# Editing a nanobody against a SpoIIAA-like protein

The target is a SpoIIAA-like protein from Planctomycetia.

Target sequence: MADEIDVTIDEDLVEVHATGKLTRQMYEDHMPRLNEVIDKYGSLRILFFMKDFQGWSADGLWEDIKFESKHGGDISRLAIVGELRWHAGMAEVCNMFTSATVKYFDPGDLEVAREWIAADPK

Starting nanobody, numbered sequentially along the chain: QVQLVESGGGLVQAEGSLRLSCLVSGDIFSRAAKGWYRQAPGKQREFVARIDVKGLLEYADSVRGRFTISKDNSKKTLYLQMGSLQPEDTAVYYCRLKRGGTYWGQGTQVTVSS

In silico complex, binder last:
Amino acid sequence: MADEIDVTIDEDLVEVHATGKLTRQMYEDHMPRLNEVIDKYGSLRILFFMKDFQGWSADGLWEDIKFESKHGGDISRLAIVGELRWHAGMAEVCNMFTSATVKYFDPGDLEVAREWIAADPK
Amino acid sequence: QVQLVESGGGLVQAEGSLRLSCLVSGDIFSRAAKGWYRQAPGKQREFVARIDVKGLLEYADSVRGRFTISKDNSKKTLYLQMGSLQPEDTAVYYCRLKRGGTYWGQGTQVTVSS
């Protein structure tokens, strides 16, 4: 199965479905659209659904994300949906989202995750 | 807690003017997309005007040229100056903030008589 990513955007709500390895090319291809959303709405709500997580590319992707994160607090909520390895992988990088509310969901709980990410703040 | 309080609605004759205000409690005001929506009886809530986070203004086609959205950050207040009002502008007008989800006010009634 090839590495894949699909990104859907509804106002400030971003739903990502990915399979396999997360690559620098995927990051570079999609960041301009996400930056436009941040410019308009000030922050993002992200649901990230990962299937068959195979790790990060070895080309320094997440070091660049940490260095290029100029909008600390630009993610307000993050739903991390997938298998345990995906949860563990994201736990290693969650310090990049210090102001975000982060919640982890099993693969079968995608609809519960969608309800949580869509709920309005109190 | 974030609260949005609209005011300035009322009854006005066609071709008249009203200014709506939305007072926001909290620091979120300057960091959120700010807008006005309206809902006429029996219809879905519809977009009227917005100031996005970068300050860009947007208007629904039905109100462009007649309505002006503005803000005062020091007073945490969003405004809608409504001119050349017509009976079809009759609706409950809602203030909306959007950052990390959506915050709505309770609404203020605007009624335009013929």

Every structure and binding outcome here is computed, and nothing has been measured.

## Glutamine in place of Arg50

With glutamine in place of the binder's Arg50, predicted binding improves. This CDR2 arginine holds a positive charge close to the target's Lys40. Glutamine only grazes target Lys40 and Tyr41, so the gain probably comes from relieving repulsion. This mutant becomes the parent sequence, the best design so far and the base for further edits.

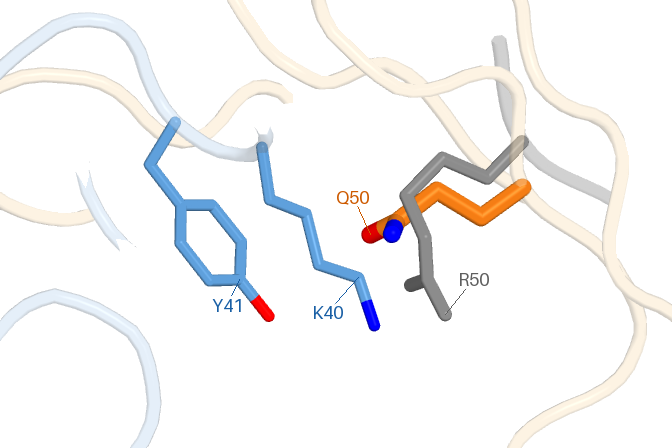
Glutamine in place of Arg50 near target Lys40 and Tyr41, with the old side chain gray, the new one orange and target residues blue. Throughout, dashed lines are the polar contacts of just the one model drawn; the text goes by what most predictions agree on, which may be fewer bonds.

## Threonine in place of Ala33, arginine in place of Lys54

When you put threonine at 33 and arginine at 54, predicted affinity falls sharply. In the parent, Ala33 of CDR1 rests on target Tyr41, and Lys54 of CDR2 forms a salt bridge with target Asp39. The mutant has no reliable pose, leaving the cause unclear, and both edits are dropped.

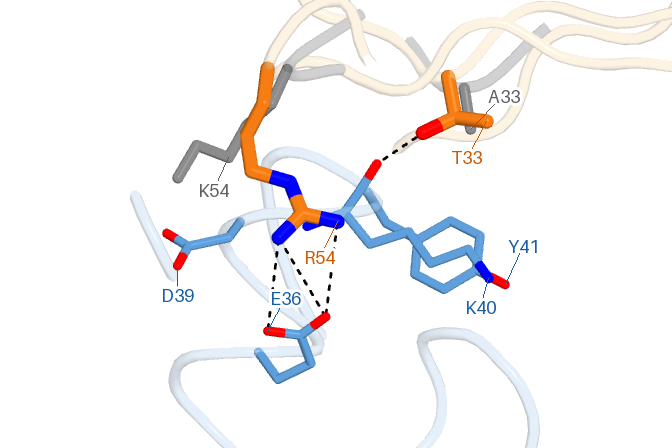
The edits at 33 and 54, with target Asp39, Lys40 and Tyr41.

## Tyrosine in place of Asp52, asparagine in place of Lys98

The mutant with tyrosine at 52 and asparagine at 98 is predicted to bind more tightly than the parent sequence. In CDR2, Asp52 lies against target Lys40, whereas the tyrosine reaches both Lys40 and Tyr41. In CDR3, Asn98 keeps contact with Tyr41 and gives up the lysine's salt bridges to target Glu11 and Asp12, along with its unfavorable closeness to target Arg45.

The binder also loses Glu58's salt bridge to Lys40 and Gly101's backbone hydrogen bond to Asp12. Broader packing and less repulsion may outweigh these losses, though neither edit can take sole credit. Both carry forward.

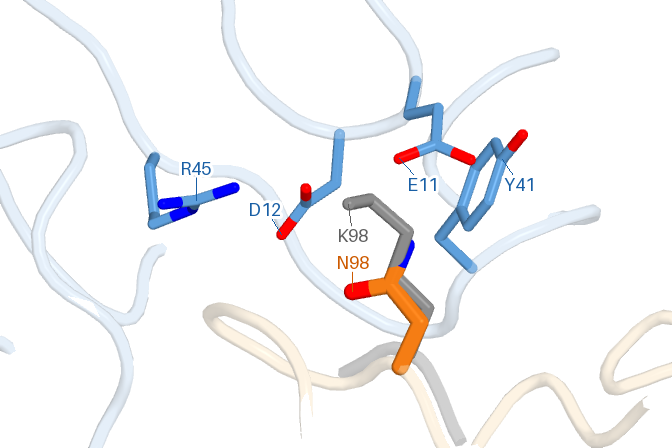
Asparagine in place of Lys98, with target Glu11, Asp12, Tyr41 and Arg45.

## Lysine in place of Arg99, histidine in place of Gly100

Lysine at 99 with histidine at 100 is a large predicted step back. In the parent's CDR3, Arg99 touches target Gly42 and hydrogen-bonds to its backbone, while Gly100's backbone bonds to target Asp12 and Arg77. No dependable pose emerges to show which edit matters, and the parent stays.

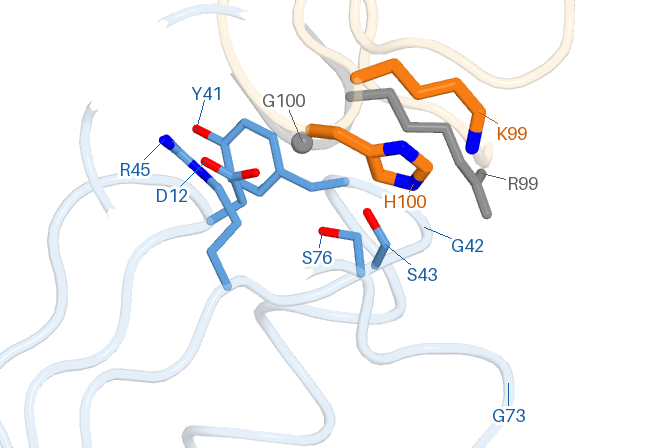
The edits at 99 and 100, with target Asp12, Gly42 and Ser76.

## Tyrosine in place of Arg96, asparagine in place of Tyr103

With tyrosine at 96 and asparagine at 103, both in CDR3, modelled binding weakens greatly. The edits remove the charge that pairs with target Glu11 and the ring that lies on target Pro121. Either loss could matter, but the mutant's placement is too uncertain to tell. Neither edit is kept.

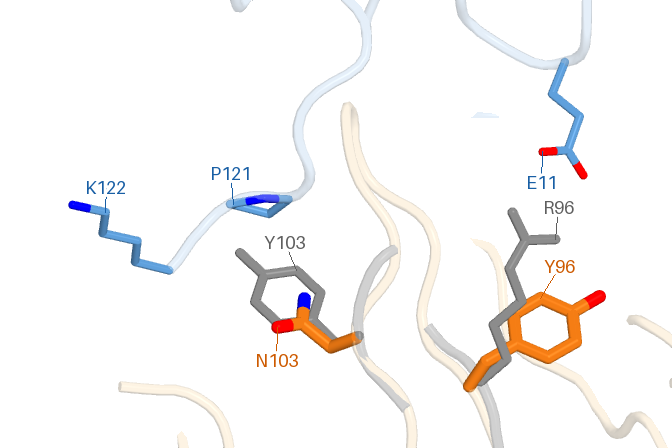
The edits at 96 and 103, laid onto the parent's pose beside target Glu11 and Pro121.

## Arginine in place of Lys54, tryptophan in place of Arg96

When you put arginine at 54 and tryptophan at 96, predicted affinity drops steeply and no credible pose remains. Arginine could in principle preserve the salt bridge to target Asp39, but tryptophan cannot replace the one to target Glu11. Losing Arg96 is a plausible cause, although Arg54 also appeared in an earlier poor mutant. Both are discarded.

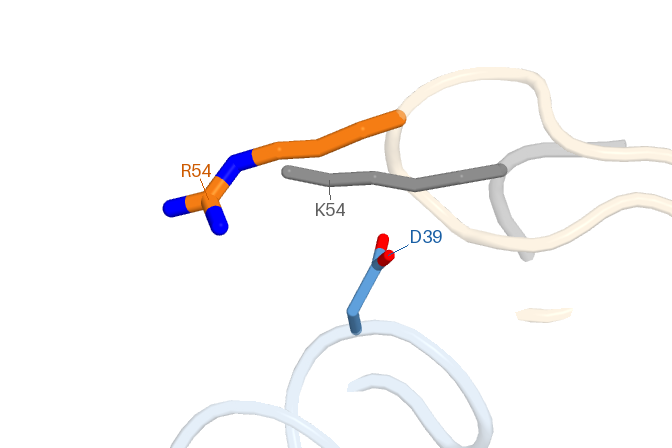
Arginine in place of Lys54, with target Asp39.

## Isoleucine in place of Val53, leucine in place of Gly101

The mutant with isoleucine at 53 and leucine at 101 is predicted to be far looser than the parent sequence, which stays. Val53 of CDR2 sits against target Lys40 and Tyr41, bonding backbone to backbone with Lys40. Gly101 of CDR3 skims target Asp12, Arg45, Arg77, Asp120 and Pro121. Leucine may crowd that spot, but without a trustworthy pose this is a guess.

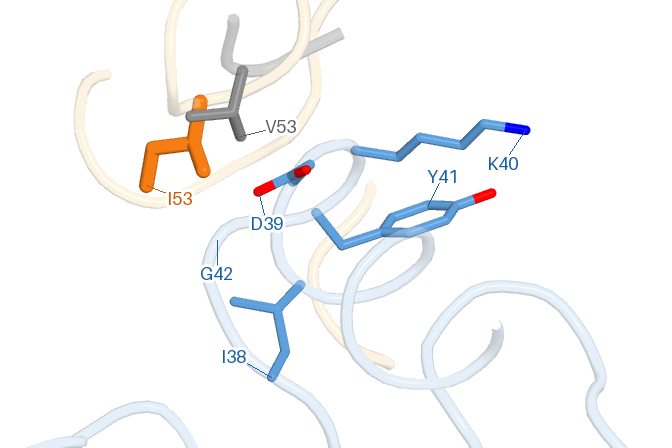
Isoleucine in place of Val53, with target Lys40, Tyr41 and Gly42.

## Phenylalanine in place of Tyr52

Phenylalanine at 52 makes essentially no predicted difference. It covers target Lys40 and Tyr41 as tyrosine does, suggesting that the ring matters and the hydroxyl adds little. The parent keeps Tyr52.

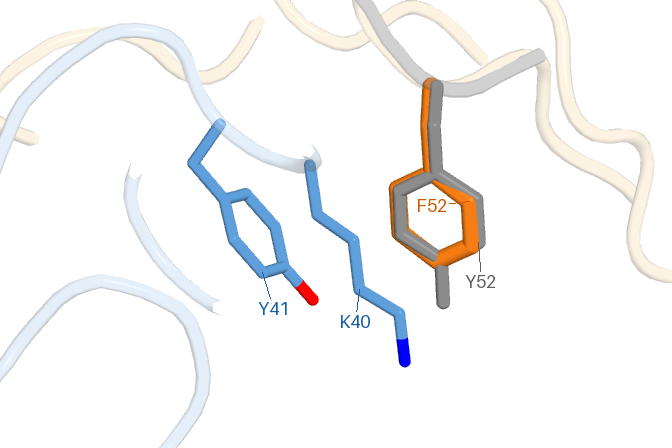
Phenylalanine in place of Tyr52, with target Lys40 and Tyr41.

## Tryptophan in place of Val53, threonine in place of Tyr103

With tryptophan at 53 and threonine at 103, predicted binding weakens severely. Trp53 retains valine's contacts, touches target Gly42 and adds hydrogen bonds to the backbone of target Ile38 and Asp39. Thr103, however, hardly reaches target Pro121. Losing the ring on proline may be the cost, though the bulky tryptophan cannot be cleared. Both edits are dropped.

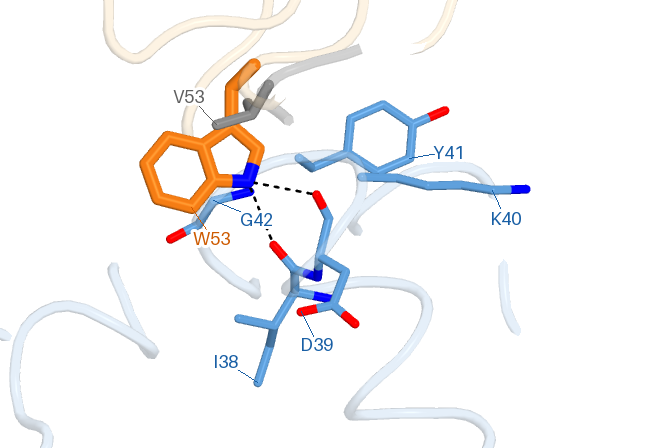
Tryptophan in place of Val53, with target Ile38, Asp39, Lys40 and Tyr41.

## Asparagine in place of Gly100

When you put asparagine at 100, predicted affinity rises. The backbone bonds to target Asp12 and Arg77 persist, and the new side chain nestles against target Ser76 and Arg77, hydrogen-bonding to both. The binder's Asn98 also gains a hydrogen bond to target Glu11. A compact amide seems well matched to this polar patch, and the edit joins the parent sequence.

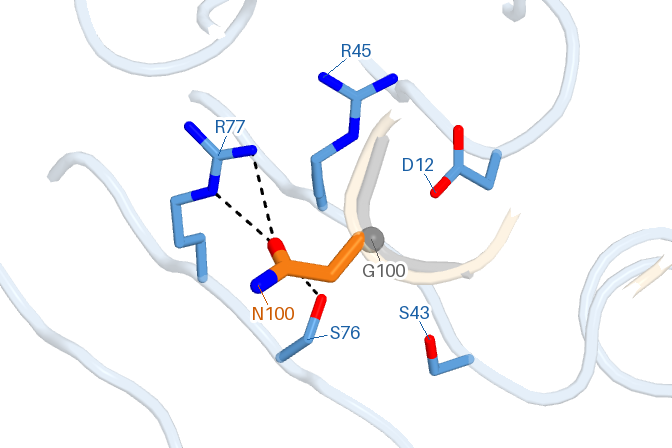
Asparagine in place of Gly100, with target Asp12, Ser76 and Arg77.

## Glutamate in place of Gly101

The mutant with glutamate at 101 is expected to bind far more loosely, and it has no reliable pose. In the current parent, Gly101's backbone hydrogen-bonds to target Asp12. A side chain may not fit here, or the loop may need glycine's flexibility, and either idea also fits the leucine mutant. Glycine stays.

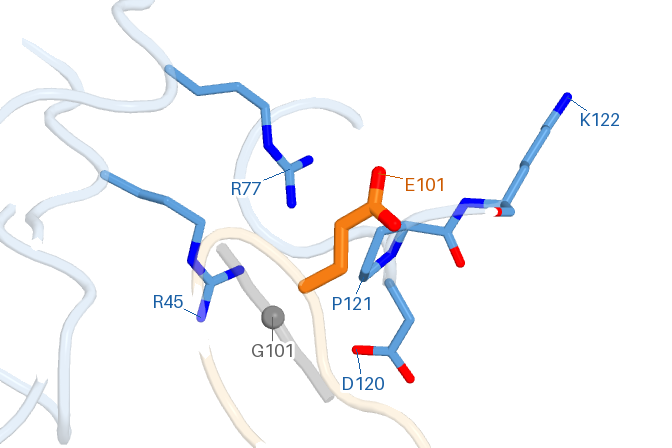
Glutamate in place of Gly101, laid onto the parent's pose near target Arg45, Arg77 and Asp120.

## Tryptophan in place of Asn100

Tryptophan at 100 is a major predicted regression, with no convincing placement on the target. Its large ring probably cannot reproduce the amide's hydrogen bonds to target Ser76 and Arg77, and may crowd the site. Asn100 remains.

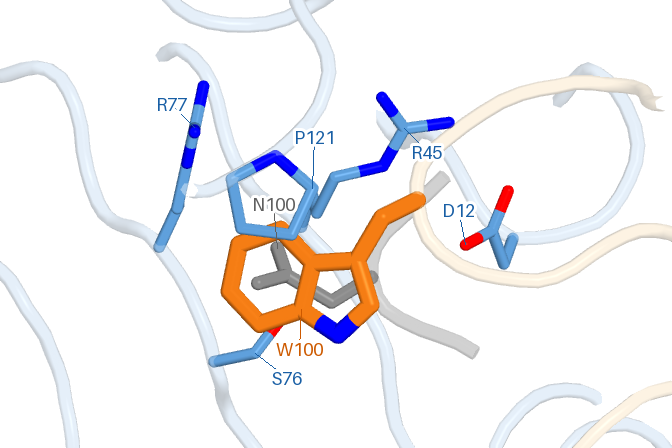
Tryptophan in place of Asn100, with target Asp12, Ser76 and Arg77.

## Phenylalanine in place of Tyr103

With phenylalanine at 103, predicted binding holds steady. Either ring lies on target Pro121, a common pairing of aromatic side chains with proline, so the hydroxyl appears dispensable. The parent keeps Tyr103.

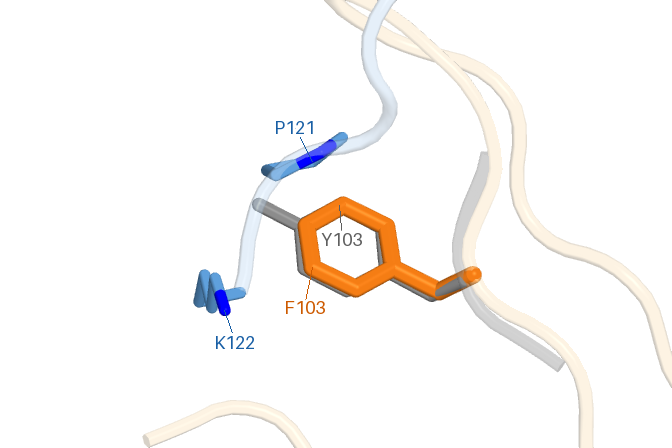
Phenylalanine in place of Tyr103, with target Pro121 and Lys122.

## Valine in place of Ala33, asparagine in place of Lys54

When you put valine at 33 and asparagine at 54, computed affinity rises. Valine keeps alanine's contact with target Tyr41 and offers more nonpolar surface. Asn54 trades the salt bridge with target Asp39 for a hydrogen bond, and rests against both Asp39 and Lys40.

Meanwhile, the binder's Asn98 loses its contacts with target Glu11 and Tyr41, and Asn100 loses its backbone bond to target Asp12. A closer fit around the target helix may compensate, but the edits cannot be credited separately. Both enter the parent sequence.

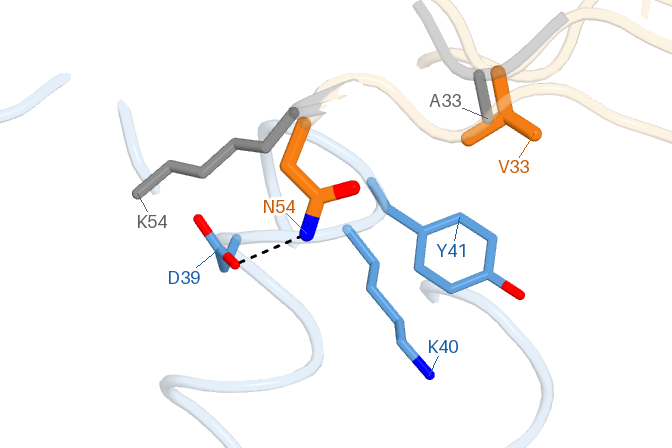
The edits at 33 and 54, with target Asp39, Lys40 and Tyr41.

## Histidine in place of Asn100, valine in place of Thr102

The mutant with histidine at 100 and valine at 102 is predicted to be looser than the parent sequence. His100 still touches target Ser76, keeps its backbone bond to Arg77 and gains a bond to Ser43, but asparagine's side-chain hydrogen bonds to Ser76 and Arg77 are gone. Val102, also in CDR3, preserves the backbone bond to target Asp120.

Elsewhere, the binder's Asn98 gains bonds to target Glu11 and Asp12, and Val53 loses touch with target Gly42. The missing amide is the likeliest cost, and neither edit is kept.

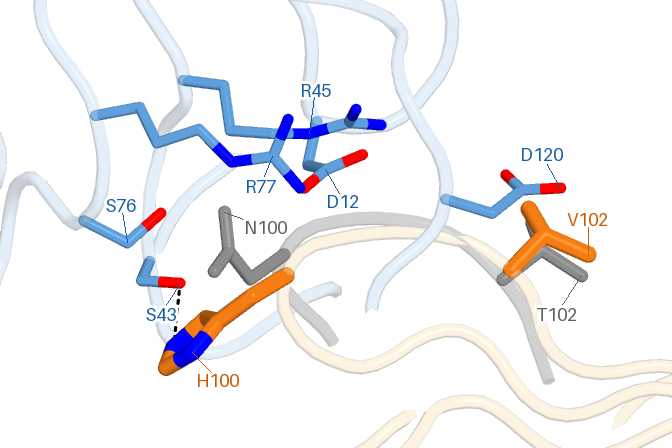
The edits at 100 and 102, with target Ser43, Ser76, Arg77 and Asp120.

## Valine in place of Thr102

Valine at 102 alone brings no real predicted change. The bond to target Asp120 uses the binder's backbone and so survives, while Asn98 gains a bond to target Asp12 without evident benefit. This points to histidine as the cause of the previous decline. Thr102 stays.

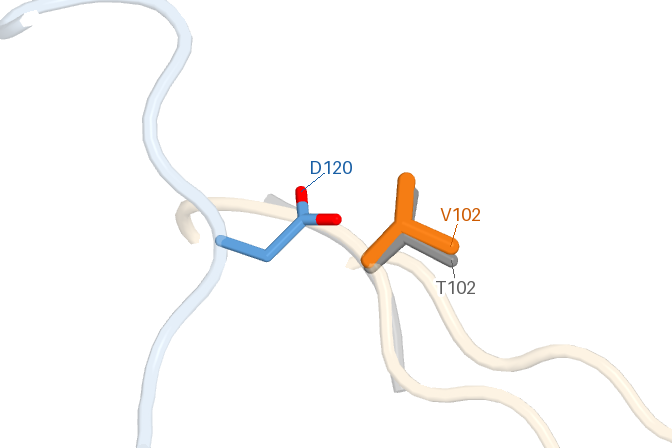
Valine in place of Thr102, with target Asp120.

## Isoleucine in place of Val53

With isoleucine at 53 alone, modelled binding stays about level. The backbone bond to target Lys40 and the contact with Tyr41 remain, though packing against Lys40 and Gly42 is lost. This tolerance suggests that Leu101 caused the earlier pair's decline, although the parent has since changed. Val53 stays.

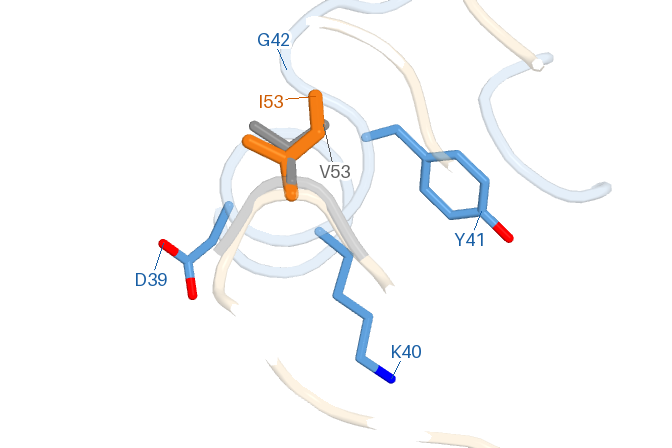
Isoleucine in place of Val53, with target Lys40, Tyr41 and Gly42.

## The resulting design

The best design carries Val33, Gln50, Tyr52, Asn54, Asn98 and Asn100. It is predicted to bind far better than the starting nanobody, and its interface is modelled with confidence.

Final sequence: QVQLVESGGGLVQAEGSLRLSCLVSGDIFSRAVKGWYRQAPGKQREFVAQIYVNGLLEYADSVRGRFTISKDNSKKTLYLQMGSLQPEDTAVYYCRLNRNGTYWGQGTQVTVSS

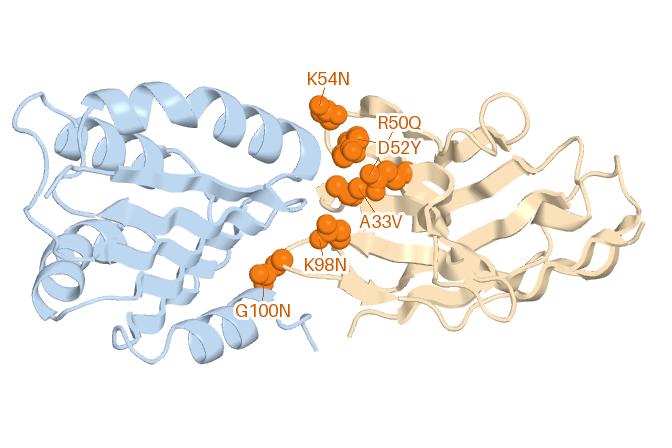
The final complex, with the target pale blue, the binder pale orange and side chains that differ from the start as orange spheres.

## What this target wants from a binder

Around the target's helical Asp39, Lys40 and Tyr41, the predictions favor close packing with largely uncharged side chains. That means an aromatic ring at binder position 52, and valine or isoleucine at 53, whose backbone bonds to Lys40. Valine at 33 and asparagine at 54 are favored as a pair. At 50, neutral glutamine is preferred to a positive charge beside Lys40.

In CDR3, the predictions favor asparagine at 100 for target Ser76 and Arg77, and glycine at 101. Position 102 reaches target Asp120 through its backbone and accepts threonine or valine. They also support keeping Arg96 opposite target Glu11 and an aromatic ring at 103 on target Pro121, although those features were only ever removed alongside other edits. The salt bridges of Lys54 and Lys98 appear expendable.

Avoid bulky rings at 100 and added side chains at 101, and be cautious with arginine at 54, tryptophan at 53 or changes to Arg99, which appear only in poorly faring pairs.